User: The target is a co-chaperone DjlA N-terminal domain-containing protein from unclassified Acidobacteriota: MDEALLALLIGAMNANDHVSPEEGARAHNIIWSMRRFRRKSGETVERLIERMRQLIEEHGPERAVAAAARALPARLRKSAFAVAADLVLTDGRLEGSERRYLIALGHGLTLDSKIINGILEVMRVKNAI

The starting minibinder is: EMRIPVDIRGEPHEIIIRKKNPEIFEATVTWRGKTYRLEQEKNLTKKVKAFVNGKKVKISKFNQDEGMIILHFYVNLFFVIRHQ

A model of the two together, with the target as the first chain:
Amino acid sequence: MDEALLALLIGAMNANDHVSPEEGARAHNIIWSMRRFRRKSGETVERLIERMRQLIEEHGPERAVAAAARALPARLRKSAFAVAADLVLTDGRLEGSERRYLIALGHGLTLDSKIINGILEVMRVKNAI
Amino acid sequence: EMRIPVDIRGEPHEIIIRKKNPEIFEATVTWRGKTYRLEQEKNLTKKVKAFVNGKKVKISKFNQDEGMIILHFYVNLFFVIRHQ
């Protein structure tokens, strides 16, 4: 569960065409604000890191994200999509690879299009300030 | 090398990510008097190595605060490796 969510977050970061310190700092703030990542034991962190490494090494980043989406429980899928969208919509714009990533993620999570669009609109509004 | 500003328990710090050599990337931060460092081969074929003050340690032995820091380091390290 936690590893699936983390892999989705890494997929979102990898969807960006540009790497910058600002994007890293933003990802830090988003990840550590999430209730699921607080107070994780070293054992849990080690397991998450190793599983993430294995998924990406075996499948590449795109297929690792798809595998994580299939493993994610239905109750967490909206939240995972919202976090991924938040990471991708840094400047309120969708770039080509970022747009393709979010569309593929929405399909992999089997979310209703109204939910997808609603979440995307909220993130655009929040990030515009 | 890339320098990523972070806030660890309300204190500003900086994660430094660099290529140790053509095959290995590392992420480093100093927090509360200890220097934490992760090493990861860019092709991801080996487990990540963790060091505290230069001494290799097991990530499983980190407390909750250290675990959160290390998780963040790996995510950012991975981000940099991916875009090389």

Where do they meet?

Reply: The binder's helix lies across a largely hydrophobic target surface that includes Met13, Ile31, Trp32, Ile49 and Ile56. Its first strand runs past target His28, and its loops reach target Gly42, Glu43 and Arg53. All structures and outcomes here come from computer prediction, with nothing measured in a laboratory.

User: The first mutation is R82Y. Binder Arg82 rests against target Asn14 and Pro61. What happens?

Reply: The predicted effect is neutral. Tyrosine keeps Pro61 and trades Asn14 for Ile56, apparently an even exchange. The starting design remains the current lead.

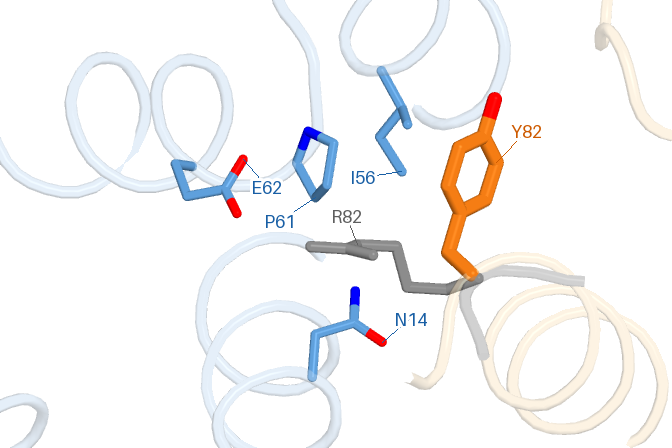
R82Y near target Asn14, Ile56 and Pro61, with the old side chain gray, the new one orange and target residues blue. Throughout, dashed lines are the polar contacts of just the one model drawn; a bond that most other predictions lack is treated as absent in the text.

User: What about H83Q? The histidine touches target Asn14 and Val19 and hydrogen-bonds to the Asn16 backbone.

Reply: It comes out level and is not kept. Glutamine only grazes that target loop, suggesting the histidine's contacts are dispensable at this stage.

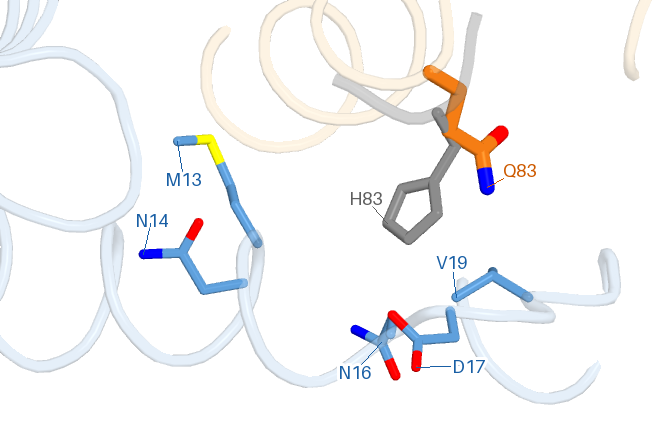
H83Q beside target Asn14, Asn16, Asp17 and Val19.

User: Next come L44F and V75E together. Leu44 contacts target Arg53 and Ile56, while Val75 sits against target Ile10, Met13 and Ile31.

Reply: The pair is computed to be strongly unfavorable, with no reliable placement of the binder. Burying glutamate among hydrophobic side chains is a plausible cause, but the bulkier phenylalanine could also contribute.

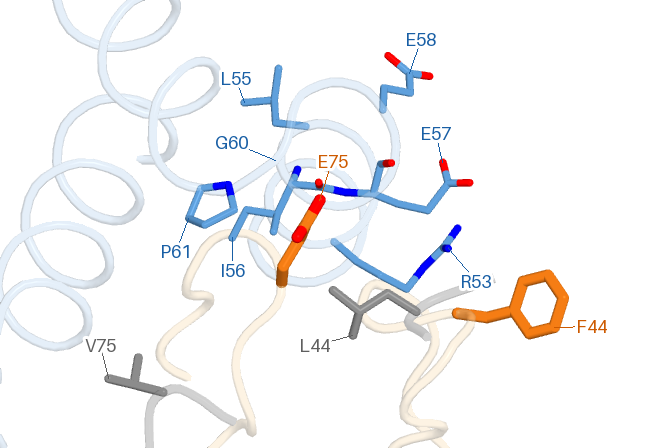
L44F and V75E overlaid on the earlier pose, with target Arg53, Ile56 and Glu57 drawn.

User: And Q64R, where the glutamine leans on target Arg39?

Reply: The prediction is essentially unchanged, so Gln64 stays. Arginine still touches Arg39, and any repulsion between the two positive charges seems tolerated.

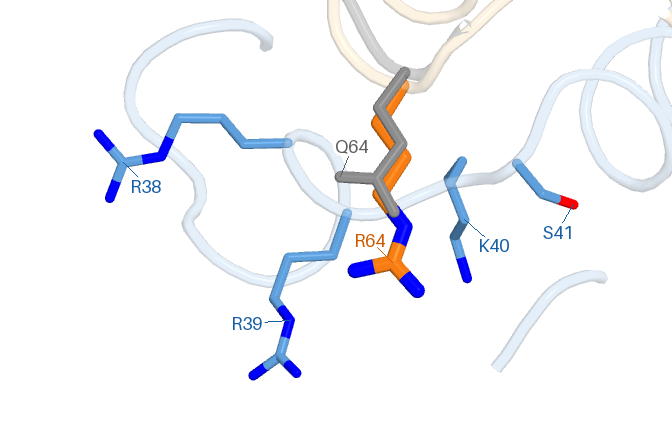
Q64R near target Arg38, Arg39 and Lys40.

User: How does I70Q fare? Ile70 only brushes target Val45 and Ile49.

Reply: It falls far behind in the prediction, and no dependable complex emerges. Such light contacts hardly explain that. Perhaps the isoleucine supports the binder's own fold.

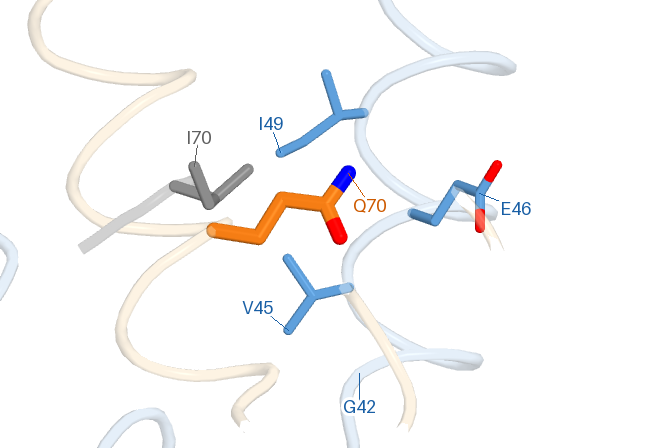
I70Q beside target Val45 and Ile49.

User: Then M68Y, replacing a methionine that lies against target Trp32, Phe37 and Arg38.

Reply: The predicted effect is positive, making this the current lead. Tyrosine keeps all three neighbors and adds Ser33, while binder Thr45 gains contacts with target Arg53 and Ile56. The broad ring probably covers this partly aromatic patch better.

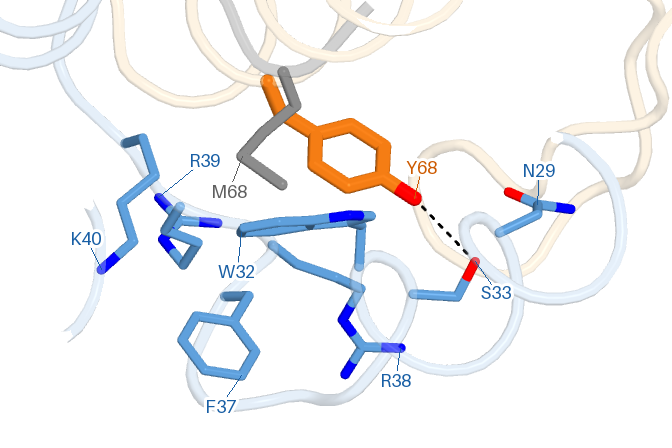
M68Y among target Trp32, Ser33, Phe37 and Arg38.

User: What does K47A do? In the current lead, this loop lysine touches target Arg53.

Reply: It is computed to be very unfavorable, leaving the binding pose uncertain. Lysine's long chain may supply packing or loop support that alanine cannot, although one contact is a thin explanation.

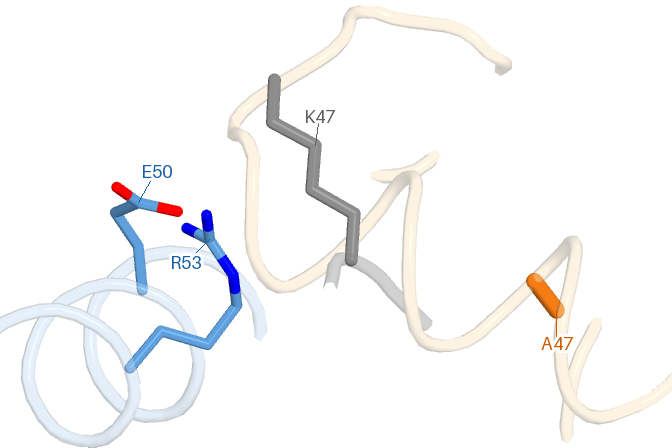
K47A superimposed on the earlier pose, near target Glu50 and Arg53.

User: And S60Q, at a loop serine next to target Glu43?

Reply: That comes out far behind, without a trustworthy pose. Glutamine may be too large where the loop approaches the target, since nearby binder Phe62 starts out bonded backbone to backbone with target Gly42.

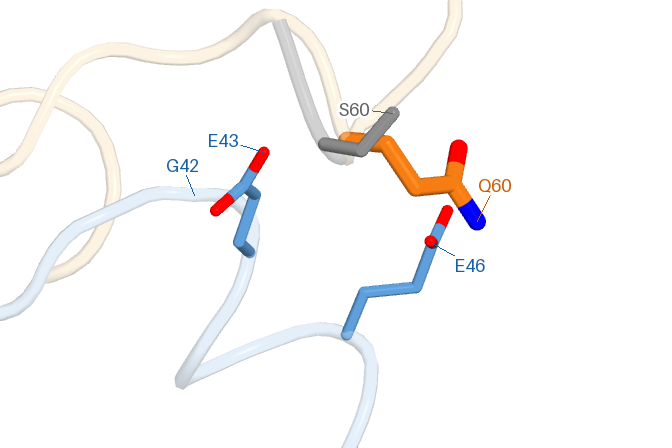
S60Q placed on the earlier pose, beside target Gly42, Glu43 and Glu46.

User: Now V75M with F78V. Val75 currently touches target His28, and Phe78 contacts target Met13, Ile56 and Val65.

Reply: The predicted effect is negative, so both are dropped. Met75 reaches Ile10 and Met52, but Val78 scarcely meets Asn14 and Ile56. Losing the ring's packing may be the cost, though neither mutation is tested alone.

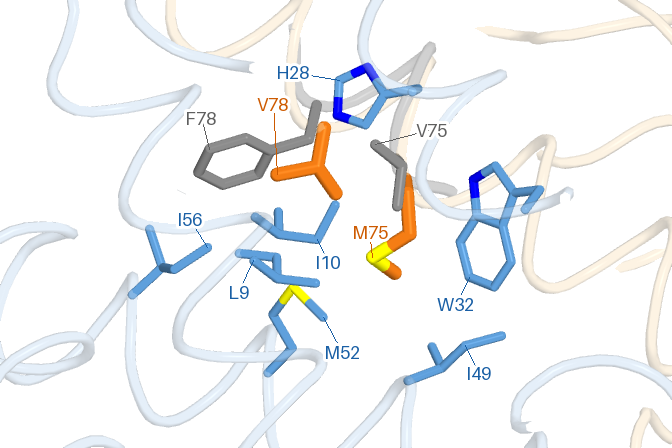
V75M and F78V, with target Ile10, His28, Met52 and Ile56.

User: What about H72S with F78Y? His72 rests on target Asn29 and Trp32, and Phe78 sits as before.

Reply: This pair comes out ahead in the prediction and becomes the current lead. The binder shifts. Ser72 hydrogen-bonds to target His28 and touches Ile31, while Tyr78 keeps Met13 and Ile56 and bonds to the Pro61 backbone. A smaller residue may let the helix settle, and tyrosine adds a hydroxyl without giving up the ring, but their contributions cannot be separated.

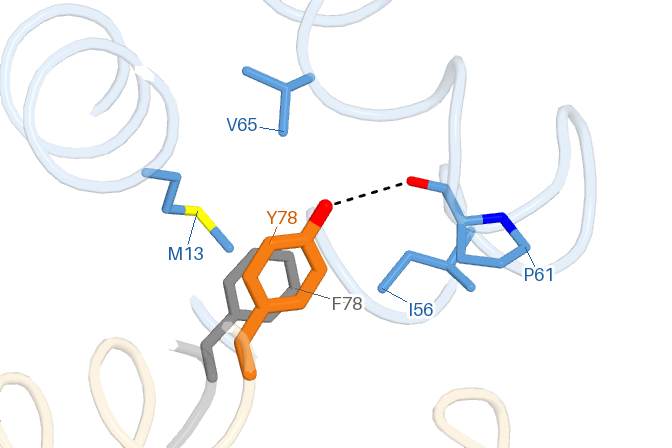
F78Y among target Met13, Ile56, Pro61 and Val65.

User: The next step is F79S. Phe79 lies against target Asn16, His18 and Val19.

Reply: It is computed to be favorable and joins the current lead. Serine hydrogen-bonds to the Asn16 backbone. Binder Asn76 and His83 gain bonds to target Asn16 and Asp17, and binder Val80 meets Val19. Removing the ring likely lets the helix fit this polar loop more closely.

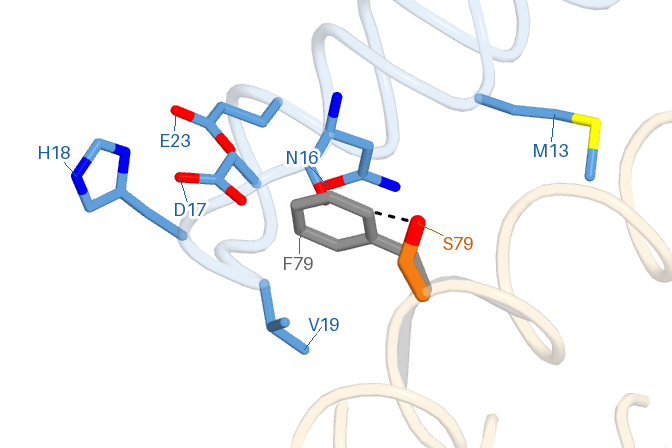
F79S beside target Asn16, Asp17, His18 and Val19.

User: And E23N, at a loop position with no consistent target contact?

Reply: The predicted effect is neutral, and Glu23 stays. Asparagine finds no partner either. Binder Ser79 loses its hydrogen bond in this model, hinting that this bond alone does not explain the previous gain.

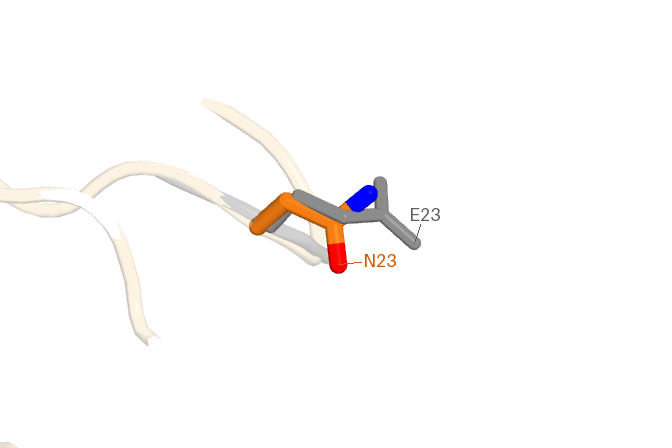
E23N, with no target residue near enough to draw.

User: What happens with Y68E? Tyr68 now nestles among target Ile31, Trp32, Met34, Arg35, Ser41 and Val45.

Reply: It comes out behind. Glutamate retains Trp32 and Arg35 and bonds to the Lys40 backbone, but leaves Ile31, Met34 and Val45. Even with positive neighbors, an acid seems a poor substitute for the ring's hydrophobic packing.

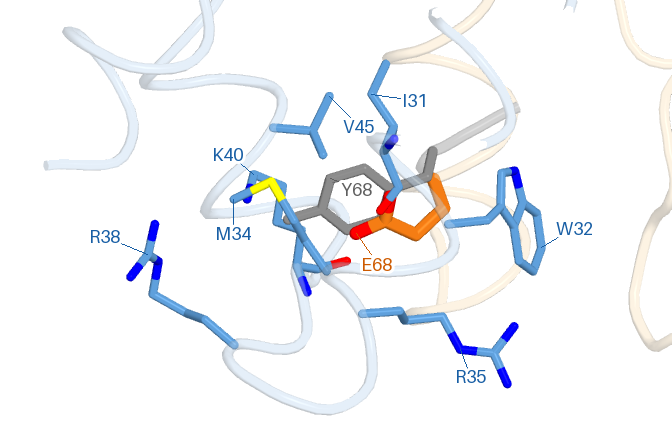
Y68E among target Ile31, Trp32, Met34, Arg35, Lys40 and Val45.

User: How about I8V with S79T? Ile8 touches target Trp32, and Ser79 bonds to the backbone of target Asn16.

Reply: Together they are computed to be unfavorable. Val8 loses Trp32 and only skims His28, while Thr79 gives up Asn16 for Met13 and Val19. Either the shorter strand residue or the branched helix residue could be responsible.

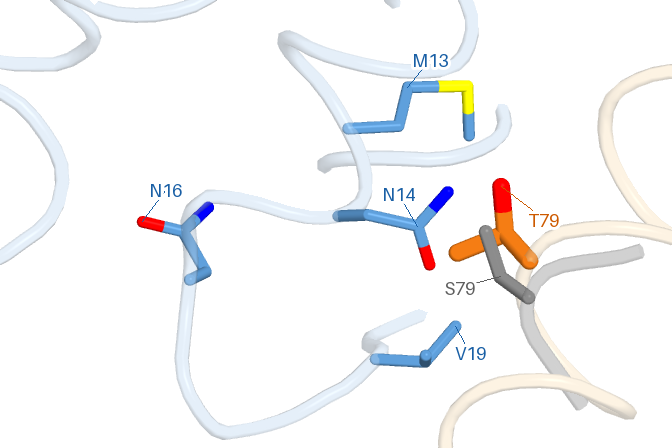
S79T near target Met13, Asn16 and Val19.

User: Then S72T. The serine hydrogen-bonds to target His28 and also touches Ile31.

Reply: The predicted effect is negative. Threonine still touches His28 but loses the bond and the Ile31 contact. Its extra methyl group may crowd the helix against the target.

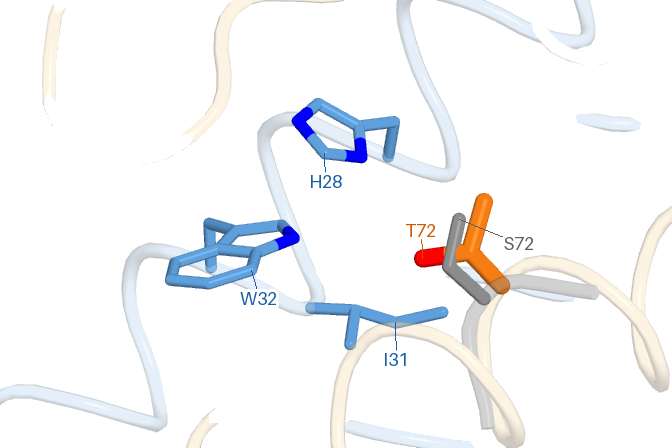
S72T beside target His28, Ile31 and Trp32.

User: And S72N, replacing that same serine?

Reply: This also comes out behind, although asparagine keeps both neighbors and bonds to the side chain and backbone of His28. As with threonine, binder Arg9 and Ile69 lose target Trp32, and binder Leu71 loses target Ile49. Small size therefore seems to matter more here than hydrogen bonding.

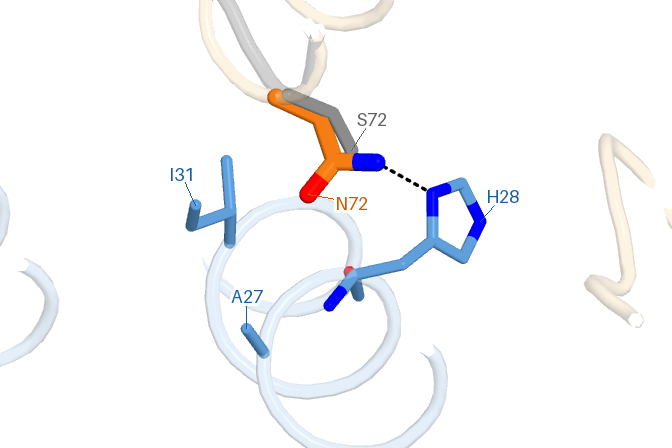
S72N beside target Ala27, His28 and Ile31.

User: What of R3L? Arg3, on the first strand, just grazes target Pro21.

Reply: The prediction hardly moves, and Arg3 is retained. Leucine makes the same glancing contact, so the target probably senses little of this side chain.

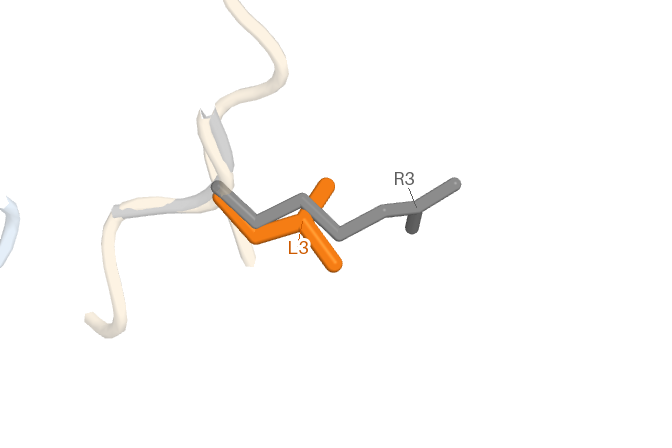
R3L, with no target residue close enough to show.

User: And T45D? Thr45 touches target Ile56 and Glu57, and its backbone bonds to target Arg53.

Reply: It is computed to be unfavorable. Aspartate preserves the backbone bond but loses Ile56. It lacks threonine's methyl group and puts a negative charge beside Glu57, both plausible costs.

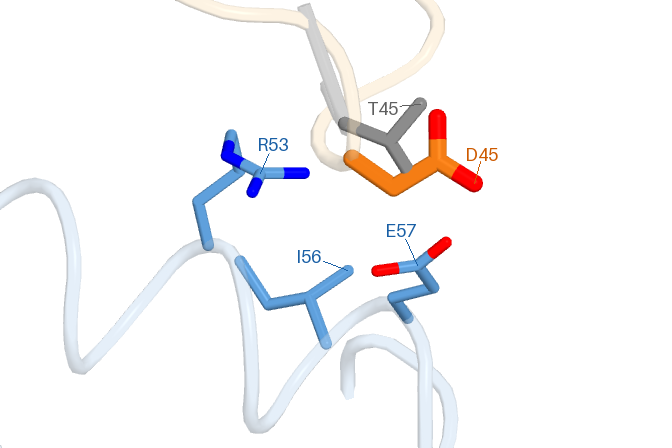
T45D beside target Arg53, Ile56 and Glu57.

User: Which design is best overall?

Reply: The one carrying M68Y, H72S, F78Y and F79S, which comes out far ahead of the start with a confidently predicted interface: EMRIPVDIRGEPHEIIIRKKNPEIFEATVTWRGKTYRLEQEKNLTKKVKAFVNGKKVKISKFNQDEGYIILSFYVNLYSVIRHQ

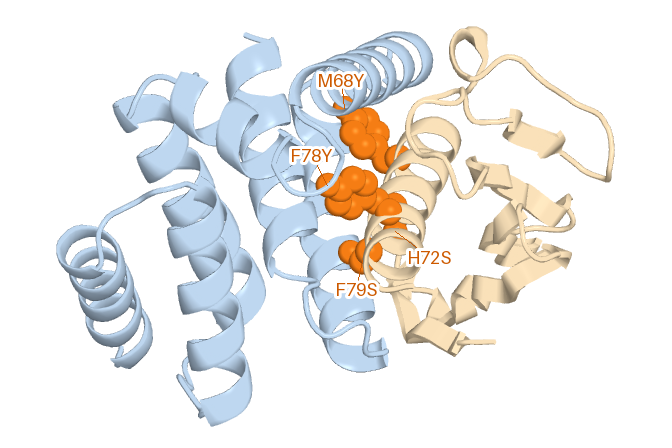
The final complex, with the target pale blue, the binder pale orange and the changed side chains as orange spheres.

User: So what does this target want from a binder?

Reply: The predictions favor a helix that combines large rings with small polar residues. Tyr68 covers the patch around target Ile31, Trp32 and Met34. Tyr78 lies on target Met13 and Ile56, although its benefit is seen only together with Ser72. Between them, binder Leu71, Tyr74 and Val75 supply hydrophobic packing. Serine is favored at binder position 72, against target His28, and at 79, where Asn76 and His83 help engage the target's Asn16 and Asp17.

Around the helix, the predictions favor keeping binder Thr45 and Lys47 near target Arg53, Ser60 beside target Glu43, and Ile70 despite its sparse contacts. Binder positions 3, 23, 64, 82 and 83 each tolerate the one substitution tried.

They argue against acids at 45 and 68 and against enlarging Ser60 or Ser72. With less certainty, because these mutations come in pairs, they also disfavor a charge at 75, losing the ring at 78, and shortening Ile8 while branching Ser79.